Fitting a minibinder to a DUF4911 protein

A tryptophan sits on a helix of the DUF4911 domain-containing protein from Synergistaceae, with two tyrosines about a turn away and acidic residues around them. This patch was the target site for a helical minibinder of 63 residues. All structures and binding effects described here were computed, and none was measured.

Target sequence: MKPEIAALHFTVPHKDIYYISWIIDAAEGIGFLQTDDAKAGKITIFSPNEQQRYLFELLAALRAEGVDIEEDKETEADERDNERQI

Starting binder sequence: EKFSFSKKEFAKFSKKIIKEAKKNGNEDEAIKFIFTLLKEMAGPESSITERSIRRVIEILLKQ

The two are predicted to dock like this:
């Protein structure tokens, strides 16, 4: 049993934080938005695992309308997958 | 105190308005109203459009 809440990190344009926040607030139960750095456009959305498909559906709709939403992948200790051989 | 409505309250209010407008056949008018308010609150440089609001609301009302 893993009823977890995920902390999902995004970089978005500063000008669009209000819009995204409005969407999260209107989507009852989807999660909670925290602005980590408004100027840099850094936000965190805390979303229950069972709501994440819904959350990403809304974010995809925003991307389709031209809002630049970039998910910030967590950088763990595994530093990179950059070894390439060409 | 000057602004007694929170952003959260405004978002839920917006969803209710459009939900009622869909029942009454006034959805286009409701979208324009919400667009005007959102642009006022978010600023003129935001990426908000009537089209994006309509798409988002349709997803929100599917629940």
């Amino acid at each position: 049993m893993k009823p977890e809440i995920a902390a999902l990190h995004f970089t978005v344009p500063h000008k669009d934080i209000y819009y995204i926040s409005w969407i999260i607030d209107a989507a009852e139960g989807i999660g909670f938005l925290q602005t980590d750095d408004a100027k840099a456009g850094k936000i965190t959305i805390f979303s229950p695992n069972e709501q994440q498909r819904y959350l990403f559906e809304l974010l995809a709709a925003l991307r389709a309308e031209g809002v630049d939403i970039e998910e910030d992948k967590e950088t763990e200790a595994d530093e990179r997958d950059n070894e390439r051989q060409i | 105190e000057k602004f007694s409505f929170s952003k959260k309250e405004f978002a839920k209010f917006s969803k209710k308005i459009i939900k009622e407008a869909k029942k009454n056949g006034n959805e286009d008018e409701a979208i324009k109203f919400i667009f005007t308010l959102l642009k006022e609150m978010a600023g003129p440089e935001s990426s908000i459009t009537e089209r994006s609001i309509r798409r988002v609301i349709e997803i929100l009302l599917k629940q």

In the starting model, the binder's first two helices lay against that tryptophan, Trp22, and the target's Tyr18. Its third helix ran from target Tyr19 across Ile23 and Leu58. Each variant was made from the working design, meaning the best one so far.

The first variant changed Ser52 to Ile in the binder's third helix, where the serine hydrogen-bonded to target Tyr19 and touched Glu65. Predicted affinity fell. Isoleucine kept only the Glu65 contact, and neighboring binder Ile53 also lost its hold on Tyr19, suggesting that the bulkier side chain pushed this end of the helix off the ring.

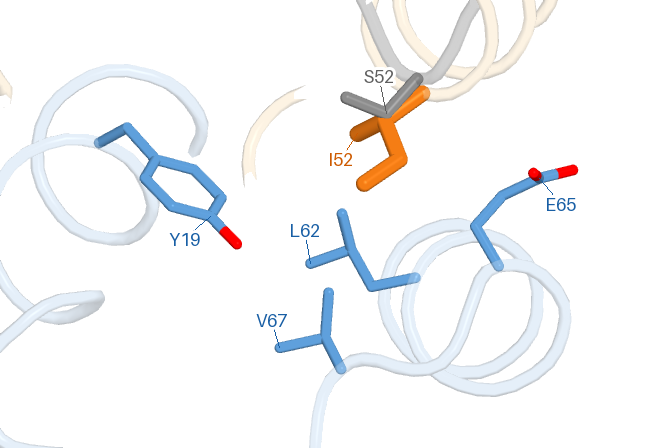
Ser52 to Ile, with the old side chain in gray, the new one in orange, and target residues including Tyr19 and Glu65 in blue. Only one of the repeated predictions is pictured each time, with dashes for its possible hydrogen bonds; the text counts only contacts that most of the models share.

A turn along the helix, binder Val56 rested against target Ile23. Changing Val56 to Thr was predicted to weaken binding. Threonine still reached Ile23, but the backbone hydrogen bond between binder Ile53 and target Tyr19 disappeared. The two side chains have similar shapes, so the likely cost was placing a hydroxyl in greasy surroundings.

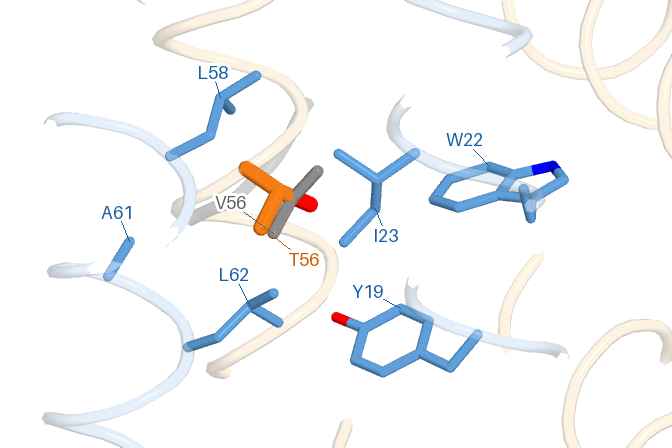
Val56 to Thr, near target Ile23, Leu58 and Leu62.

Next came Ile53 to Val together with Gln63 to Arg. Ile53 lay against target Tyr19, and Gln63, the binder's last residue, against target Tyr54. Predicted affinity stayed about level, and the pair was not kept. Valine preserved the Tyr19 contacts, while arginine stayed on Tyr54 and added a hydrogen bond to target Gln51, with no evident net benefit.

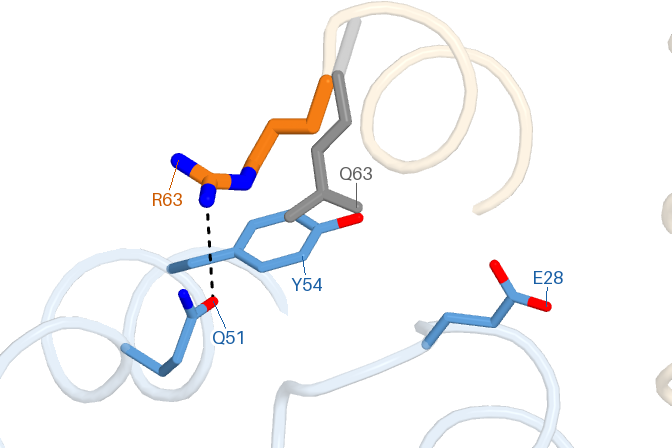
Gln63 to Arg, with target Glu28, Gln51 and Tyr54.

In the binder's first helix, Ala11 nestled among target Trp22, Asp25 and Ala26. With Ala11 to Leu, predicted affinity fell sharply. The binder could no longer be placed reliably on the target, probably because a space suited to a methyl group could not take leucine.

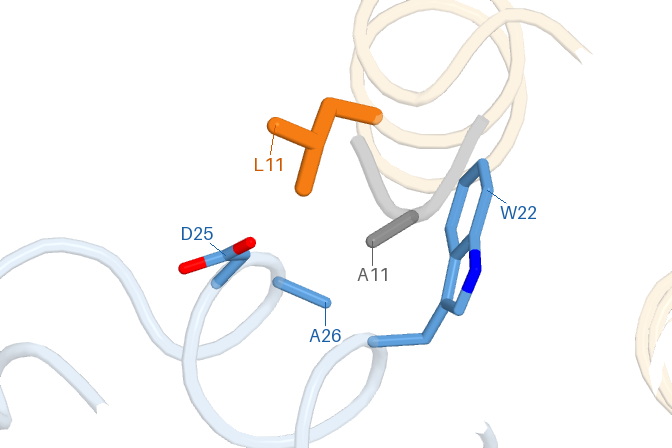
Ala11 to Leu, beside target Trp22, Asp25 and Ala26.

Another variant combined Leu38 to Met with Ile57 to Phe. Leu38, in the second helix, touched target Tyr18 and Trp22, while Ile57, in the third, only grazed Trp22. It was predicted to bind about as well as the starting design, which stayed in place. Methionine additionally reached target Tyr19 and phenylalanine settled against Trp22, but binder Ser52 and Ile53 lost their hydrogen bonds to Tyr19. The gains and losses may have canceled.

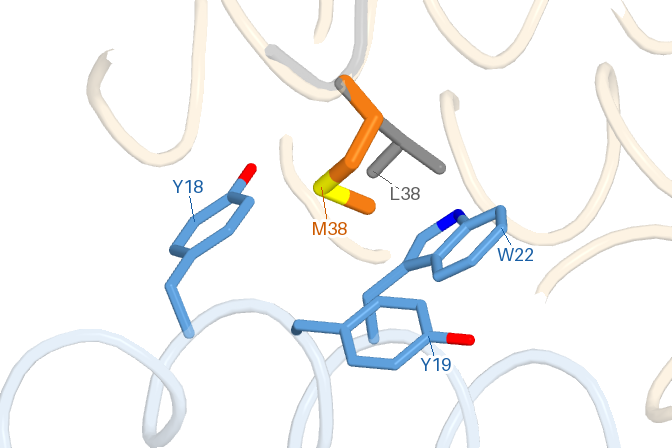
Leu38 to Met, among target Tyr18, Tyr19 and Trp22.

Ala11 to Val, at the spot beside target Trp22, was then paired with Ala42 to Ile, where the second helix met target Tyr18. The combination was predicted to destabilize the complex severely, and no trustworthy bound arrangement emerged. Both replacements put branched side chains where alanines already touched the target, so either could have caused crowding.

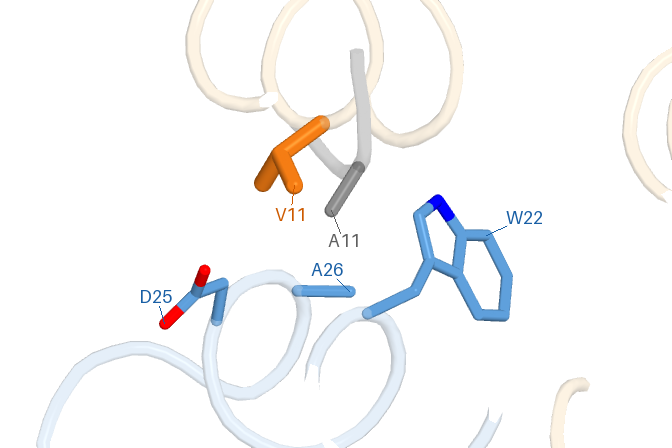
Ala11 to Val, with target Trp22, Asp25 and Ala26.

Ile53 to Val, at the contact with target Tyr19, returned alongside Leu60 to Ile. Leu60 lay late in the third helix against target Ala26, Ala27 and Leu58. Predicted affinity rose, and this became the working design. Both new residues kept their predecessors' partners, so the contacts did not explain the gain. A subtly better hydrophobic fit was plausible, but neither replacement was tested alone.

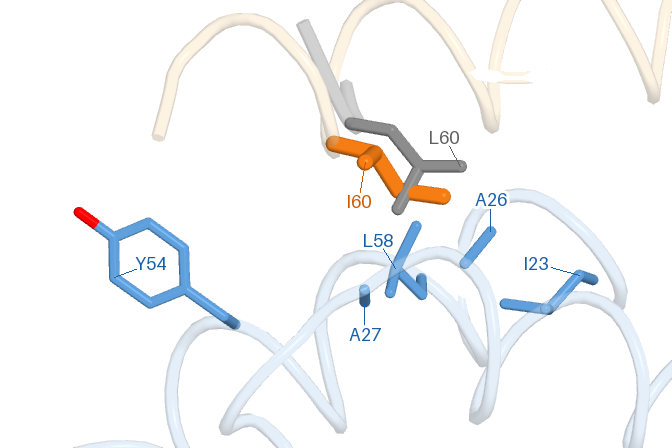
Leu60 to Ile, near target Ala26, Ala27 and Leu58.

On this new background, Ala11 to Ile came with Glu45 to Thr. Ala11 still touched target Trp22, Asp25 and Ala26, and Glu45, in a binder loop, brushed target Lys15. The variant was predicted to bind worse. Ile11 lost Ala26, and binder Ile57 and Ile60 came away from target Trp22 and Leu58, respectively. Thr45 made a backbone hydrogen bond to target Lys15, and the binder's own Lys15 reached target Ala26 and Glu28. Extra bulk at position 11 may have shifted how the binder sat.

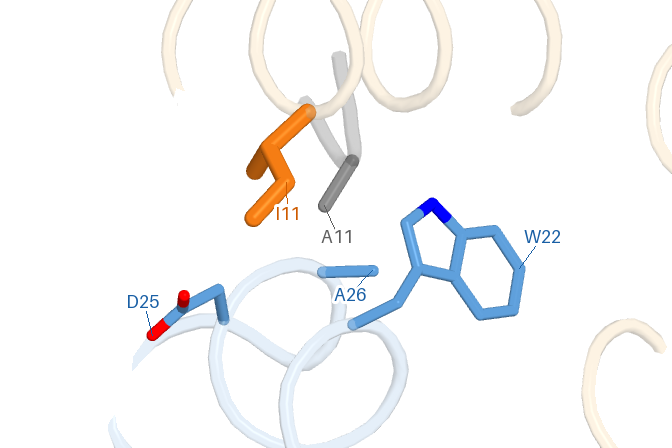
Ala11 to Ile, next to target Trp22, Asp25 and Ala26.

The following variant joined Ala11 to Met, at the same spot by the tryptophan, with Ile59 to Ala, where the third helix leaned on target Glu57 and Leu58. Predicted affinity fell steeply, and the binder's placement became too uncertain to read contacts from. Crowding by methionine, the loss of isoleucine's packing, or both could have been responsible.

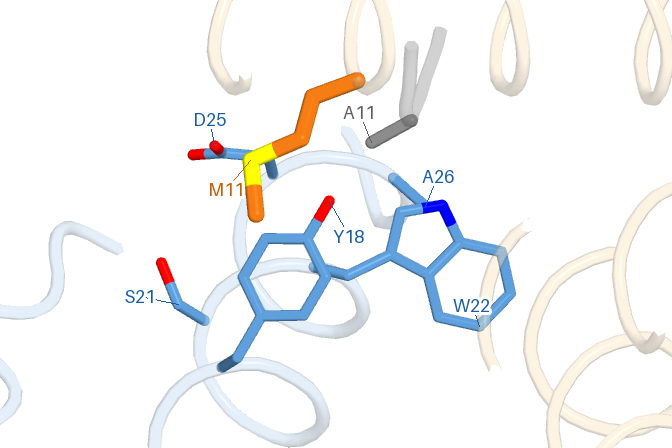
Ala11 to Met, with target residues including Trp22, Asp25 and Ala26.

Ser52 to Ile was then tried in the updated working design, where the serine touched target Glu65 and made both side-chain and backbone hydrogen bonds to Tyr19. This time it was predicted to weaken binding greatly. Isoleucine again retained only Glu65, while binder Val53 lost target Tyr19 and binder Ile60 lost target Leu58. The disturbance seemed to extend along the third helix.

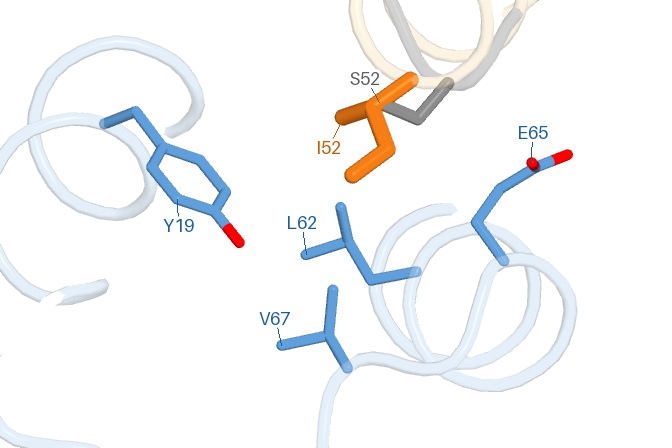
Ser52 to Ile, among target Tyr19, Leu62, Glu65 and Val67.

Ala11 to Arg and Ile34 to Phe altered two binder residues that touched target Trp22, from the first and second helices. A large fall in predicted affinity followed. Phe34 stayed on the tryptophan, but Arg11 touched only target Asp25, and binder Lys7 and Ala42 parted from target Tyr18. Arginine made no salt bridge with the aspartate, and the added bulk at either position may have displaced the binder.

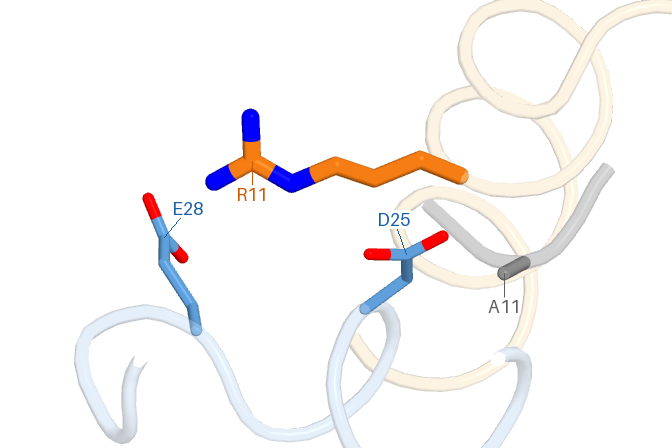
Ala11 to Arg near target Asp25 and Glu28, with the old binder laid onto the new pose.

Lys7 to Asn was tested with Ser52 to Gly. Lys7, in the first helix, lay against target Tyr18 and hydrogen-bonded to Ser21, while Ser52 bonded to target Tyr19. Predicted binding was essentially unchanged, and neither was adopted. Asparagine hydrogen-bonded to both Tyr18 and Ser21, whereas glycine hardly reached the target. Unless asparagine masked a loss, the serine's bonds were dispensable, pointing to size as the trouble with isoleucine there.

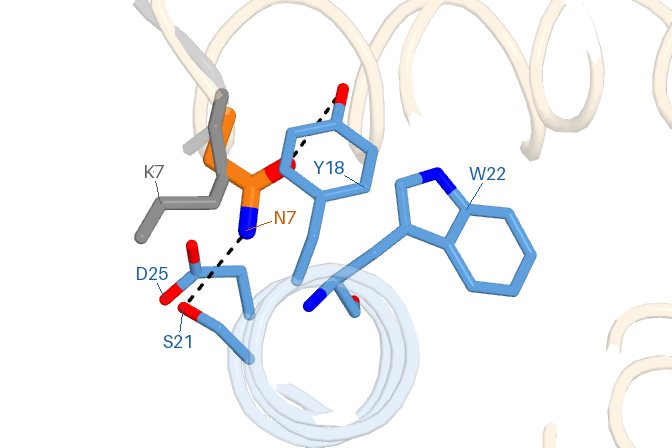
Lys7 to Asn, near target Tyr18 and Ser21.

Ala42 to Asp put a charge where the binder's alanine rested on target Tyr18. It was predicted to destabilize the complex strongly. The new carboxylate sat close to target Asp16, and binder Ser47 lost its backbone hydrogen bond to that residue. Repulsion between the negative charges was the likely cause.

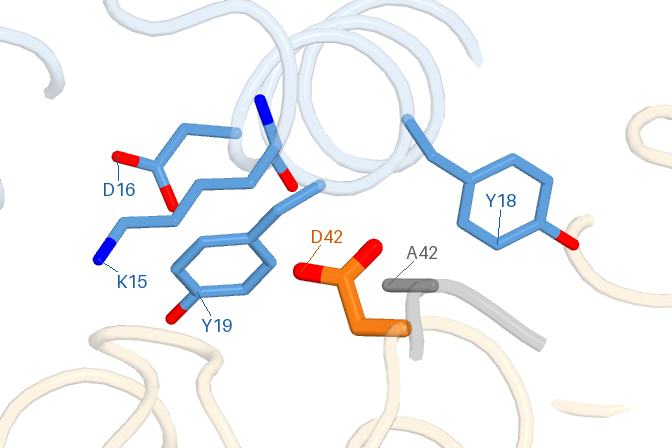
Ala42 to Asp, with target Lys15, Asp16, Tyr18 and Tyr19.

The adjacent binder residue, Met41, also touched target Tyr18. Met41 to Leu left predicted affinity about where it was and was not carried forward. Leucine kept the contact with the ring, suggesting that either hydrophobic side chain could serve.

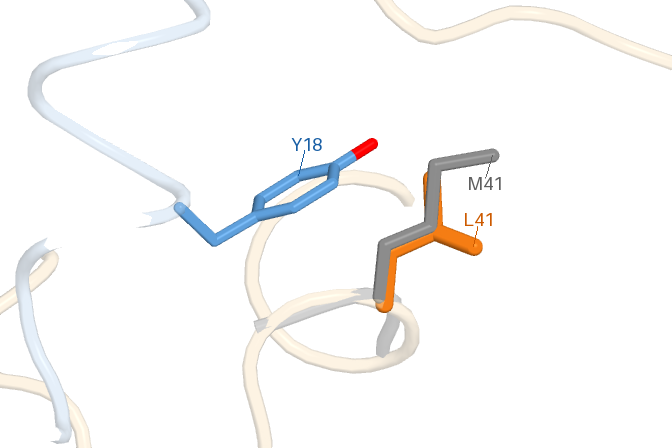
Met41 to Leu, beside target Tyr18.

In the loop before the third helix, Ile48 to Val shortened a side chain lying against target Tyr19. This variant was predicted to bind better and became the working design. Valine still touched Tyr19, and binder Ser52 lost its backbone hydrogen bond to that residue, so the contacts offered no clear explanation. The smaller side chain may simply have fitted more easily.

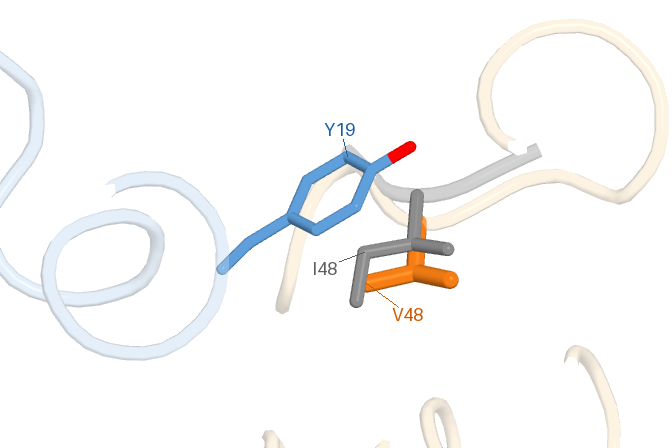
Ile48 to Val, beside target Tyr19.

Ser52 to Ile was next combined with Gln63 to Arg. The serine still hydrogen-bonded to target Tyr19, while the glutamine now only skimmed target Tyr54. The pair was predicted to bind far worse. Ile52 touched target Leu62 and Glu65 but left Tyr19, and Arg63 hydrogen-bonded to target Gln51 and the backbone of Ala27 and Glu28. Those new bonds apparently could not offset a replacement that had already fared poorly alone.

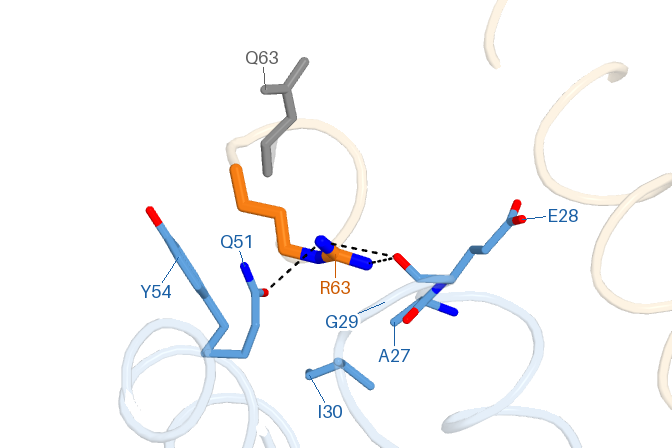
Gln63 to Arg, with target residues including Ala27, Glu28, Gln51 and Tyr54.

Gln63 to Arg was also made by itself, at the same light contact with target Tyr54. Predicted affinity fell. Arginine lay against Tyr54 and formed a salt bridge with target Glu57, contacts that did not account for the decline. Its partners differed in every variant that carried it, hinting at a mobile chain end whose bonds counted for little.

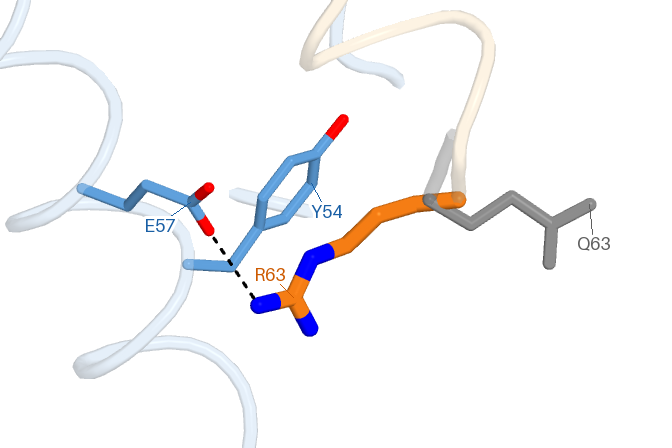
Gln63 to Arg, beside target Tyr54 and Glu57.

The best design overall carried Ile48 to Val, Ile53 to Val and Leu60 to Ile. It was predicted to bind far better than the starting design, and its interface was modelled with confidence.

Final binder sequence: EKFSFSKKEFAKFSKKIIKEAKKNGNEDEAIKFIFTLLKEMAGPESSVTERSVRRVIEIILKQ

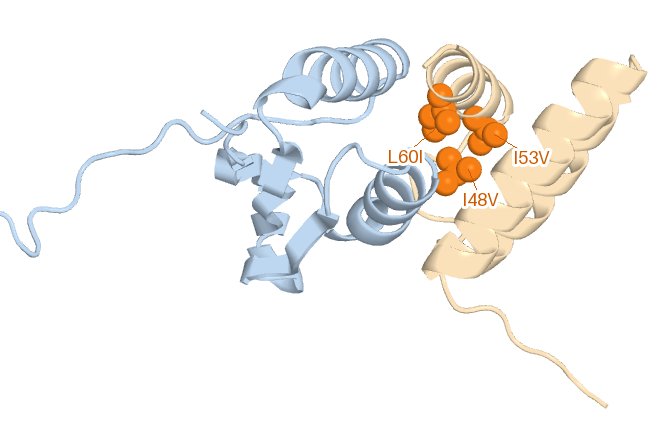
The whole final complex, with the target in pale blue, the binder in pale orange, and the side chains that differ from the start as orange spheres.

For this target, the predictions favored a close hydrophobic fit around the aromatic residues. Binder Phe10, Ala11, Ser14, Ile34, Leu38 and Ile57 surrounded target Trp22, while binder Leu38, Met41 and Ala42 covered target Tyr18, with leucine also acceptable at 41. Compact valines at binder positions 48 and 53 suited target Tyr19, and nonpolar Val56, Ile59 and Ile60 covered the target's patch around Ile23 and Leu58. At the polar rim, binder Lys7 and Ser47 hydrogen-bonded to target Ser21 and Asp16, respectively. Salt bridges joined binder Lys12 to target Glu28, and binder Arg51 and Arg55 to target Glu65.

The predictions also favored keeping the binder's small residues small: alanine at 11 and 42, and serine or perhaps glycine at 52. They argued against an acid near target Asp16, a hydroxyl at binder position 56 and an arginine at the binder's tail. Larger side chains sometimes added contacts, but the gains in predicted affinity came from modest changes to the shape of hydrophobic residues already at the interface.